# Side-chain swaps in a minibinder against toxin Doc

The target is toxin Doc from Rhodobacterales.

Target sequence: MPIGRRHYRVTLADAVYANSVCVEEFGGHHGAHDVSTLLGALGRPYHGYHKRIWTKGAALLHGIATAHGFADGNKRTSLLMLFLLYERSHYWLQTRETDRWDDVVVNVVTGEMTQAQLEQFLKERTLRLD

Starting binder sequence: MTRDEALAALDEMVRTRSDDAERLYEIAKALASYPVSGADIDAFVRALLNVESPRDRFRIILGLNPRNRFQLYLHLAGGGRLR

Structure prediction before any mutation:
Amino acid sequence: MPIGRRHYRVTLADAVYANSVCVEEFGGHHGAHDVSTLLGALGRPYHGYHKRIWTKGAALLHGIATAHGFADGNKRTSLLMLFLLYERSHYWLQTRETDRWDDVVVNVVTGEMTQAQLEQFLKERTLRLD
Amino acid sequence: MTRDEALAALDEMVRTRSDDAERLYEIAKALASYPVSGADIDAFVRALLNVESPRDRFRIILGLNPRNRFQLYLHLAGGGRLR
Repeated sequence: MPIGRRHYRVTLADAVYANSVCVEEFGGHHGAHDVSTLLGALGRPYHGYHKRIWTKGAALLHGIATAHGFADGNKRTSLLMLFLLYERSHYWLQTRETDRWDDVVVNVVTGEMTQAQLEQFLKERTLRLD
Repeated sequence: MTRDEALAALDEMVRTRSDDAERLYEIAKALASYPVSGADIDAFVRALLNVESPRDRFRIILGLNPRNRFQLYLHLAGGGRLR
């Protein structure tokens, strides 16, 4: 019986911190350029019919990666925020040895991976920890 | 446990393919006190993947400080190609 598990609500502070780690590790300029657009991307997973963790995760990944709310590191930040959403919601997102998450994010941004395909990709890797 | 002791223990766990979740958790906590390199995080990821229990993996990850956790996620995702 799926007891009413609350999904973590990601925050702007989370995203800014995640982006700062990305920039420190891989270079680029710190900072959010467009806070309004970023807040929209961060809020999208919690509107409408995104009931499952993998549908929220897909919306979050796509939203951050495409919003260009940060100067640099938008794609990497989207991945960190996806893992954070899962971790804080008590889910484990299994990374398989053959997975190329960098290619996944690029394909989402270009449209080569559809929203439905991304949701299925995440669903297959979703473990509920409780 | 010193930084050098923690890193040596981590290398041993990788080499022996240890699944000792409690030991890896203690290493994660010890590393929280000092800066770690990308190579050290990569070794940590390799050690973490030998621990099969998702609950144990999750607990071990929470032993890391927030910066090391985000760096671990980048290594799990293979994120060197992204901008």

All structures and binding outcomes described here are computed rather than measured.

(1) The first round swaps L to R at position 74, in the binder's fifth helix. With this swap installed, the design is predicted to be an inferior binder. L74 rests against target residues C22, F26, R76 and L80, whereas the variant cannot be placed reliably on the target. A positive charge probably suits this largely nonpolar pocket poorly, especially beside the target's R76. The starting design remains the parent sequence, meaning the best design so far and the basis for the next swap.

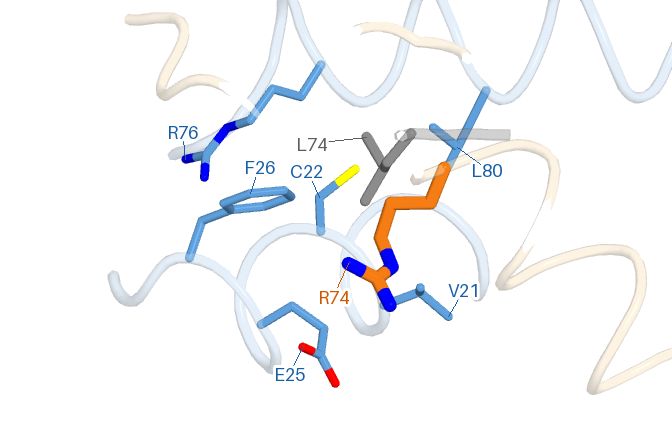
L to R at position 74, with the old side chain in gray, the new one in orange, and target residues including C22, F26, R76 and L80 in blue. In every panel, a dashed line is a polar contact in that particular model; the text follows the consensus of the predictions, so the two can differ.

(2) With the parent sequence as the baseline, R to E at position 67, also in the fifth helix, lowers predicted affinity for the target. R67 forms a salt bridge with the target's E24, and no dependable complex emerges for E67. Reversing the charge likely turns attraction into repulsion, and the swap is dropped.

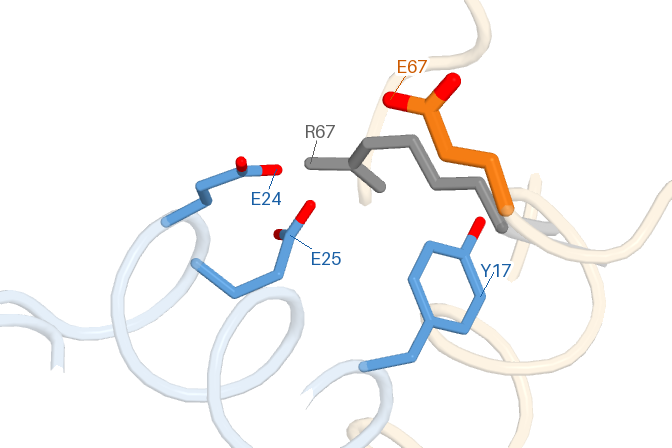
R to E at position 67, with the variant laid onto the earlier design's pose beside target residues Y17, E24 and E25.

(3) Swapping F to Y at position 58, in the fourth helix, is expected to leave the strength of the complex about unchanged. F58 lies against the target's E87 and L129, while Y58 meets W92 and L129. Either aromatic ring appears able to cover this surface, and the parent sequence keeps F58.

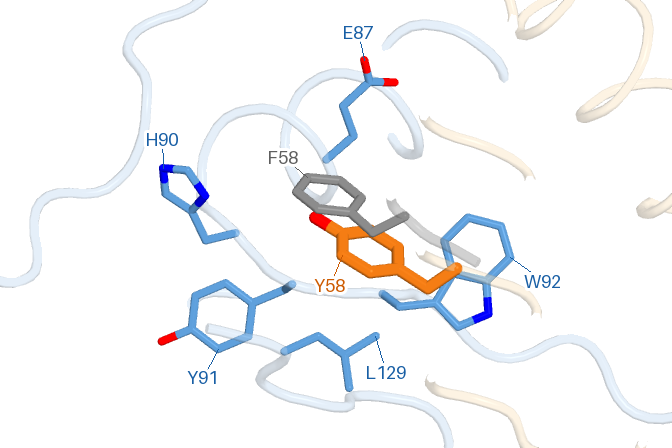
F to Y at position 58, near target residues E87, W92 and L129.

(4) With R to E at position 69 installed in the fifth helix, the design is expected to bind less well. R69 pairs with the target's E87, although it also sits near the like-charged R88. Glutamate could in principle favor R88, but the variant has no reliable modelled placement. The attraction to E87 seems to matter more, and R69 stays.

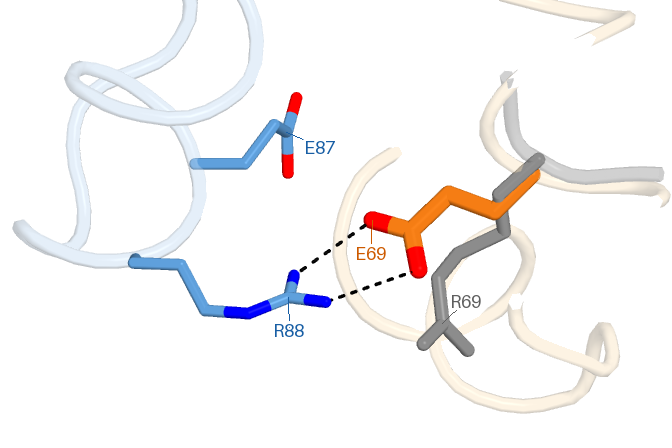
R to E at position 69, with target residues E87 and R88.

(5) Relative to the parent sequence, F to I at position 70 lowers computed affinity. From the fifth helix, F70 reaches a broad helical patch of the target made of Y17, A18, V21, L80 and L84. The position of the variant on the target is uncertain. Because isoleucine is also hydrophobic, its branched shape is a more plausible cause than its polarity. The swap is discarded.

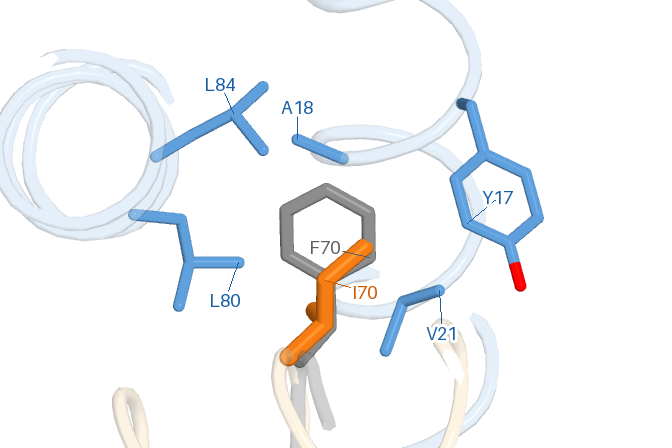
F to I at position 70, among target residues Y17, A18, V21, L80 and L84.

(6) Swapping R to K at position 83, the end of the binder's terminal loop, is expected to leave the complex about as stable as before. Both residues make a backbone-to-backbone hydrogen bond with the target's K75. Such a bond needs no particular side chain, which may explain the tolerance. The parent sequence is unchanged.

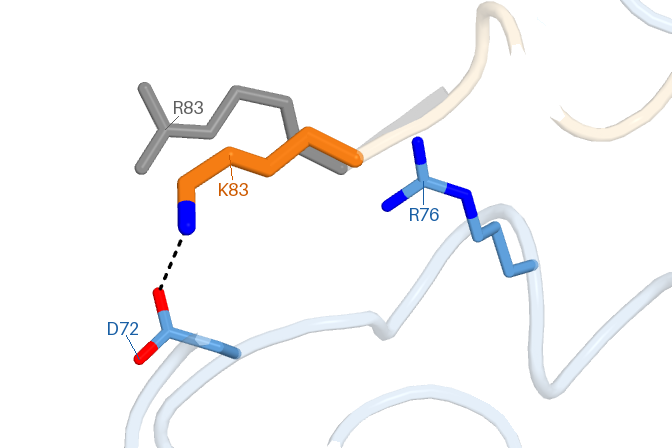
R to K at position 83, near target residues D72 and R76.

(7) With L to V at position 74 installed, the design is modelled as a poorer binder. The leucine fits against the target's C22, F26, R76 and L80, but the valine variant yields no trustworthy arrangement. Valine is nonpolar yet shorter, and it is less favorable in a helix. Together with round 1, this suggests that the site needs both the reach and the hydrophobicity of L74, which is retained.

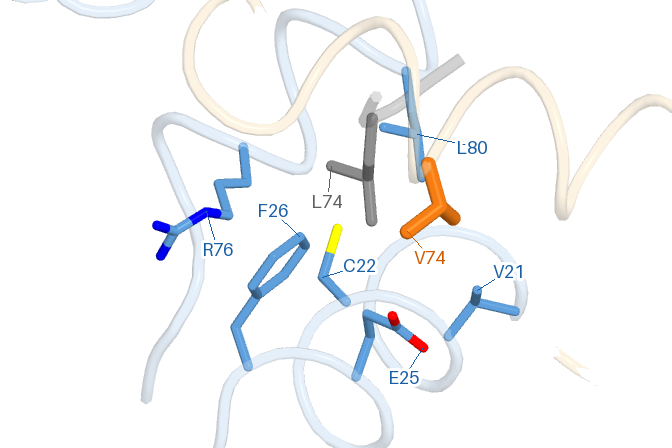
L to V at position 74, with target residues C22, F26, R76 and L80.

(8) Against the parent sequence, R to K at position 57, in the fourth helix, keeps predicted affinity near baseline. R57 has no persistent partner on the target, and K57 only grazes W92. Exchanging one long cation for another apparently alters little here, and the swap is not adopted.

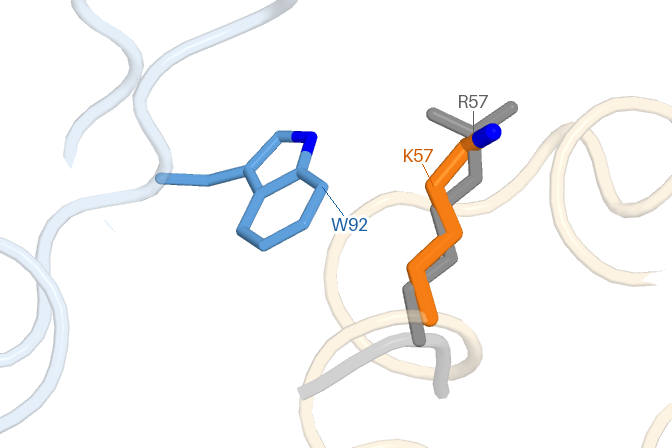
R to K at position 57, beside target residue W92.

(9) Swapping R to L at position 67 is expected to leave binding essentially unchanged. The salt bridge to the target's E24 gives way to nonpolar contact with V21. Elsewhere, binder G80 loses its backbone hydrogen bond to target R76, and binder R81 loses its salt bridge to target D102. The new packing may offset these losses, but without a net gain the parent sequence keeps R67.

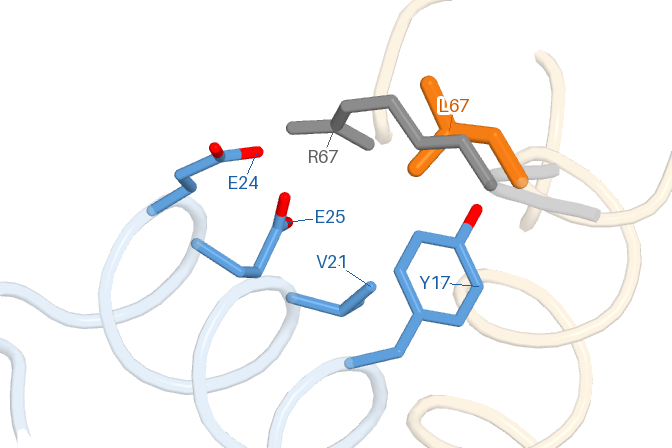
R to L at position 67, near target residues Y17, V21, E24 and E25.

(10) With F to S at position 70 in place, the design is predicted to be a weaker binder. The ring that covers the target patch around V21 and L80 is removed, and the variant finds no convincing docking position. A polar hydroxyl is probably costly to bury against this mostly hydrophobic surface. F70 stays.

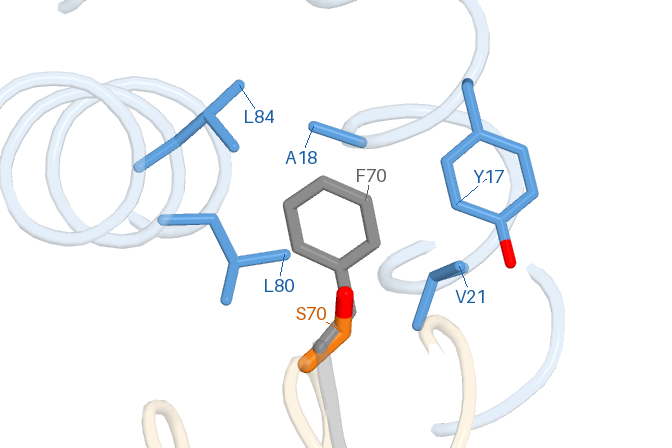
F to S at position 70, with target residues Y17, A18, V21, L80 and L84.

(11) With the parent sequence as the baseline, F to A at position 70 keeps computed affinity about level. A70 still touches the target's V21 and L80 but no longer reaches Y17, A18 or L84. Binder Y73 gains packing against target E87, and binder R69 is no longer close to target R88, changes that may compensate. A large side chain thus seems dispensable, provided the replacement is nonpolar and sits comfortably in a helix. The swap is not carried forward.

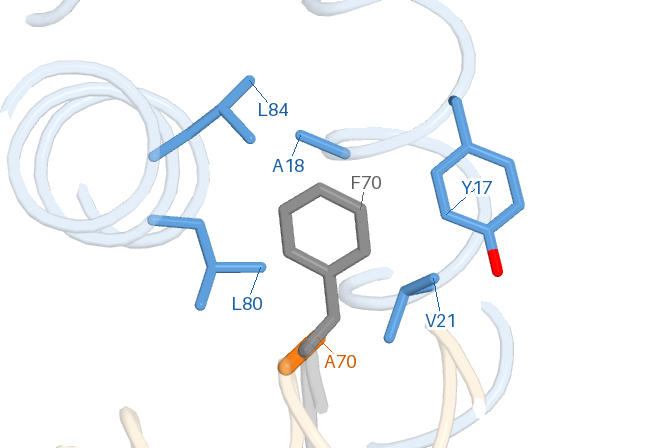
F to A at position 70, facing target residues Y17, A18, V21, L80 and L84.

(12) Swapping A to V at position 77, at the end of the fifth helix, is expected to strengthen the complex greatly. A77 contacts only the target's W101, whereas V77 lies against both W101 and F83. The added methyl groups probably fill space beside these aromatic rings, outweighing the loss of the backbone hydrogen bond from binder G80 to target R76. This variant becomes the parent sequence.

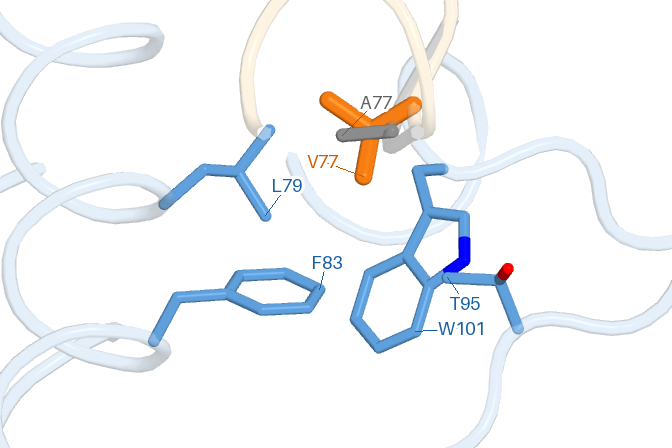
A to V at position 77, with target residues L79, F83, T95 and W101.

(13) With V to I at position 77 installed, the design is predicted to be a far inferior binder. I77 keeps the contacts with the target's F83 and W101 and adds L79, while binder L82 loses its own contact with L79. The contacts alone do not explain so large a drop. One possibility is that the site has room for valine but that an extra carbon crowds the neighboring binder loop. V77 is retained.

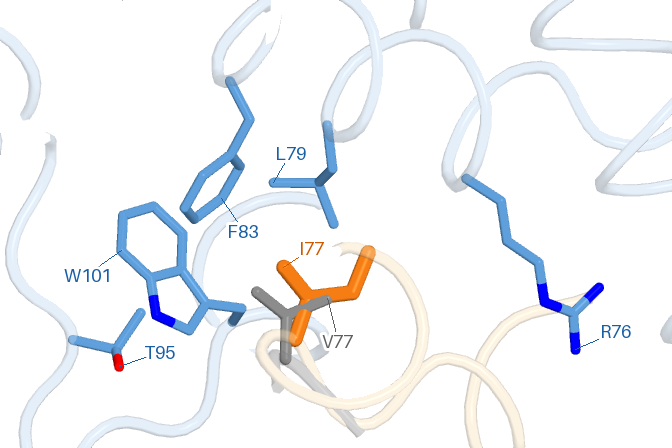
V to I at position 77, near target residues L79, F83 and W101.

(14) Compared with the parent sequence, R to F at position 67 sharply lowers predicted affinity. R67 now forms salt bridges with the target's E24 and E25, and F67 trades them for contact with V21. Binder L76 also loses target W92, although binder G80, L82 and R83 gain interactions with target R76, K75 and D72, respectively. Since leucine is tolerated in round 9, the rigid ring may fit poorly, or the salt bridges may matter more in this parent sequence. The swap is dropped.

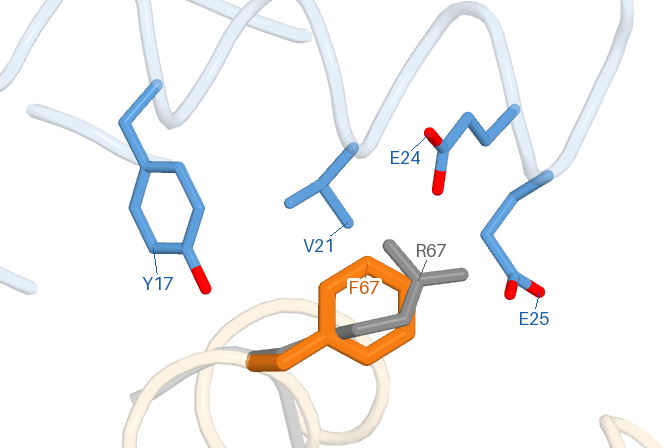
R to F at position 67, beside target residues Y17, V21, E24 and E25.

(15) Swapping R to K at position 69 is expected to weaken the complex. K69 preserves both the packing and the salt bridge with the target's E87, and it avoids the close approach to R88, so the contacts do not account for the result. Arginine's broad guanidinium group may simply pair better with the carboxylate. The parent sequence keeps R69.

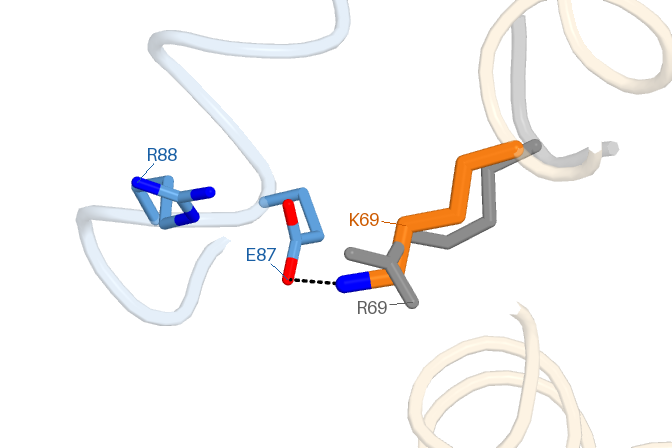
R to K at position 69, near target residues E87 and R88.

(16) With F to H at position 70 installed, the design is modelled as a much poorer binder. Whereas F70 covers the target's Y17, A18, V21, L80 and L84, the variant has no well-defined bound arrangement. Histidine keeps a flat ring but brings polar nitrogens, which, like the serine hydroxyl, probably disagree with this patch. The swap is discarded.

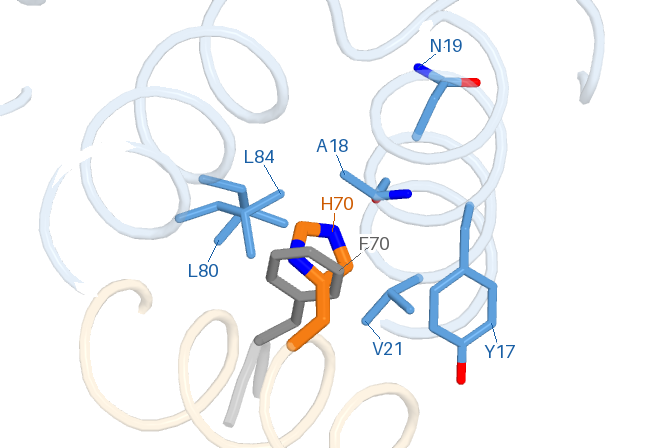
F to H at position 70, with the variant laid onto the earlier design's pose among target residues Y17, A18, V21, L80 and L84.

(17) With the parent sequence as the baseline, Q to R at position 71, in the fifth helix, raises predicted affinity. Both residues lie against the target's E25, but the hydrogen bond of Q71 becomes a salt bridge with R71, plausibly a better match for this acidic site. Binder H75 gains contact with target E25 and F26, and binder L76 shifts from target W92 to F83. Packing is lost between binder R69 and target E87, and between binder L82 and target L79. R71 joins V77 in the parent sequence.

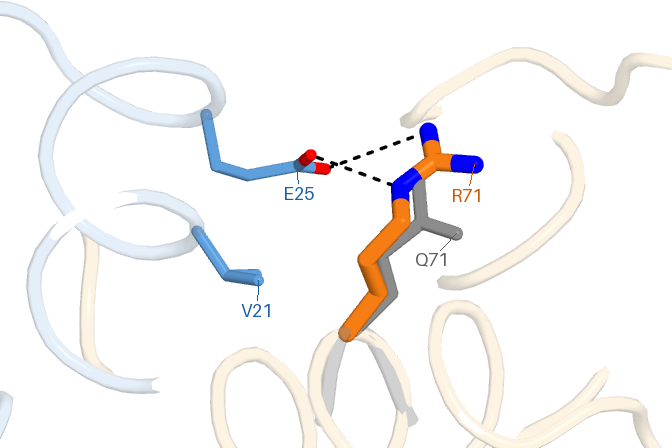
Q to R at position 71, with target residues V21 and E25.

(18) Swapping G to P at position 78, in the loop just after the fifth helix, is expected to weaken the complex. G78 only brushes the target's D102, and P78 is similarly marginal against D99, W101 and D102. Binder P54 and R57 gain contact with target W92, and binder R81 pairs with target D103. However, binder Y73 loses its packing against target E87 and W92, as does binder H75 against target F26. Proline's restricted backbone may disturb how the helix is seated, and G78 stays.

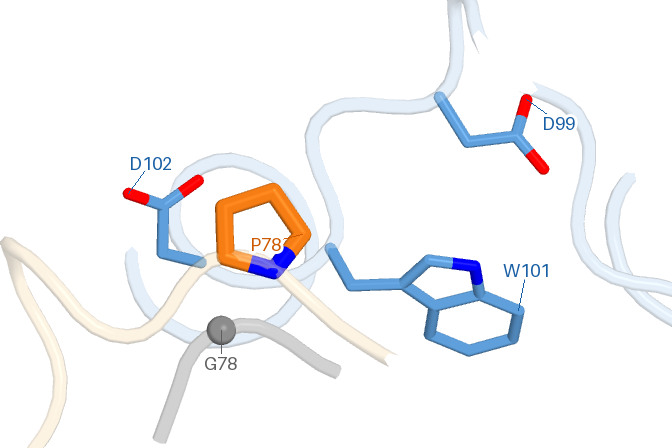
G to P at position 78, near target residues D99, W101 and D102.

(19) With R to Q at position 57 installed, the design is predicted to be a superior binder. R57 merely skims the target's W92 and T95, whereas Q57 rests against W92 and forms a hydrogen bond with it. Binder Y73 also gains contact with target L80. The shorter, neutral amide seems to settle where neither arginine nor lysine engages firmly, and the swap is kept.

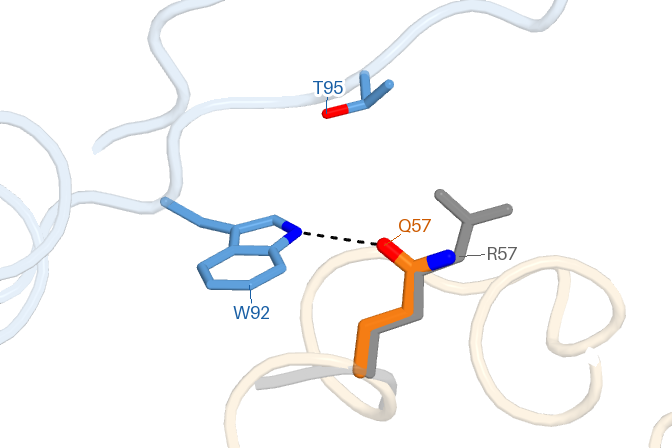
R to Q at position 57, beside target residues W92 and T95.

The best design overall combines A to V at position 77, Q to R at position 71 and R to Q at position 57. It is predicted to bind far better than the starting design, and its interface is modelled with confidence.

Final binder sequence: MTRDEALAALDEMVRTRSDDAERLYEIAKALASYPVSGADIDAFVRALLNVESPRDQFRIILGLNPRNRFRLYLHLVGGGRLR

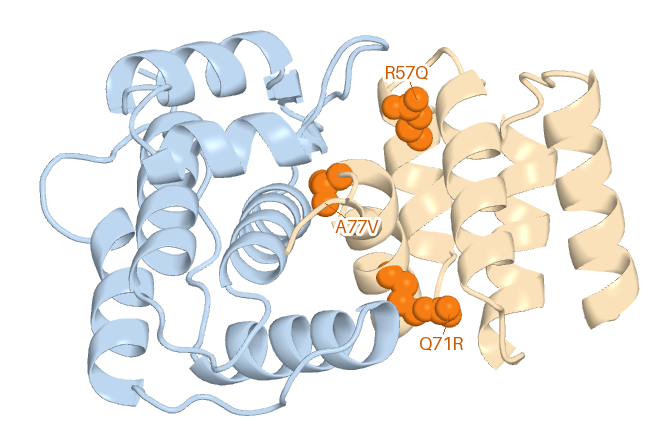
The whole final complex, with the target in pale blue, the binder in pale orange and the side chains that differ from the start as orange spheres.

The predictions favor a binder whose fifth helix presents closely fitted nonpolar side chains to the target. Position 74 prefers leucine, in the pocket around target F26 and L80. Position 77 prefers valine, against target F83 and W101, over both smaller alanine and larger isoleucine. Position 70 takes phenylalanine, or alanine at least in the starting design. Binder Y73 lies on target F83 and hydrogen bonds to E87, and binder L82 holds the loop against target K75 and R76, although no swap tests either residue.

Around this core, the predictions favor arginines at binder positions 67, 69 and 71, facing target E24, E87 and E25, respectively. Leucine is a neutral alternative at position 67 in the starting design. On the fourth helix, glutamine at position 57 and an aromatic ring at position 58 suit the surface around target W92, while the binder's terminal position 83 accepts either arginine or lysine.

The binder features that the predictions disfavor are glutamate at position 67 or 69, phenylalanine at 67, lysine at 69, polar residues or isoleucine at 70, arginine or valine at 74, isoleucine at 77, and proline in place of the flexible G78.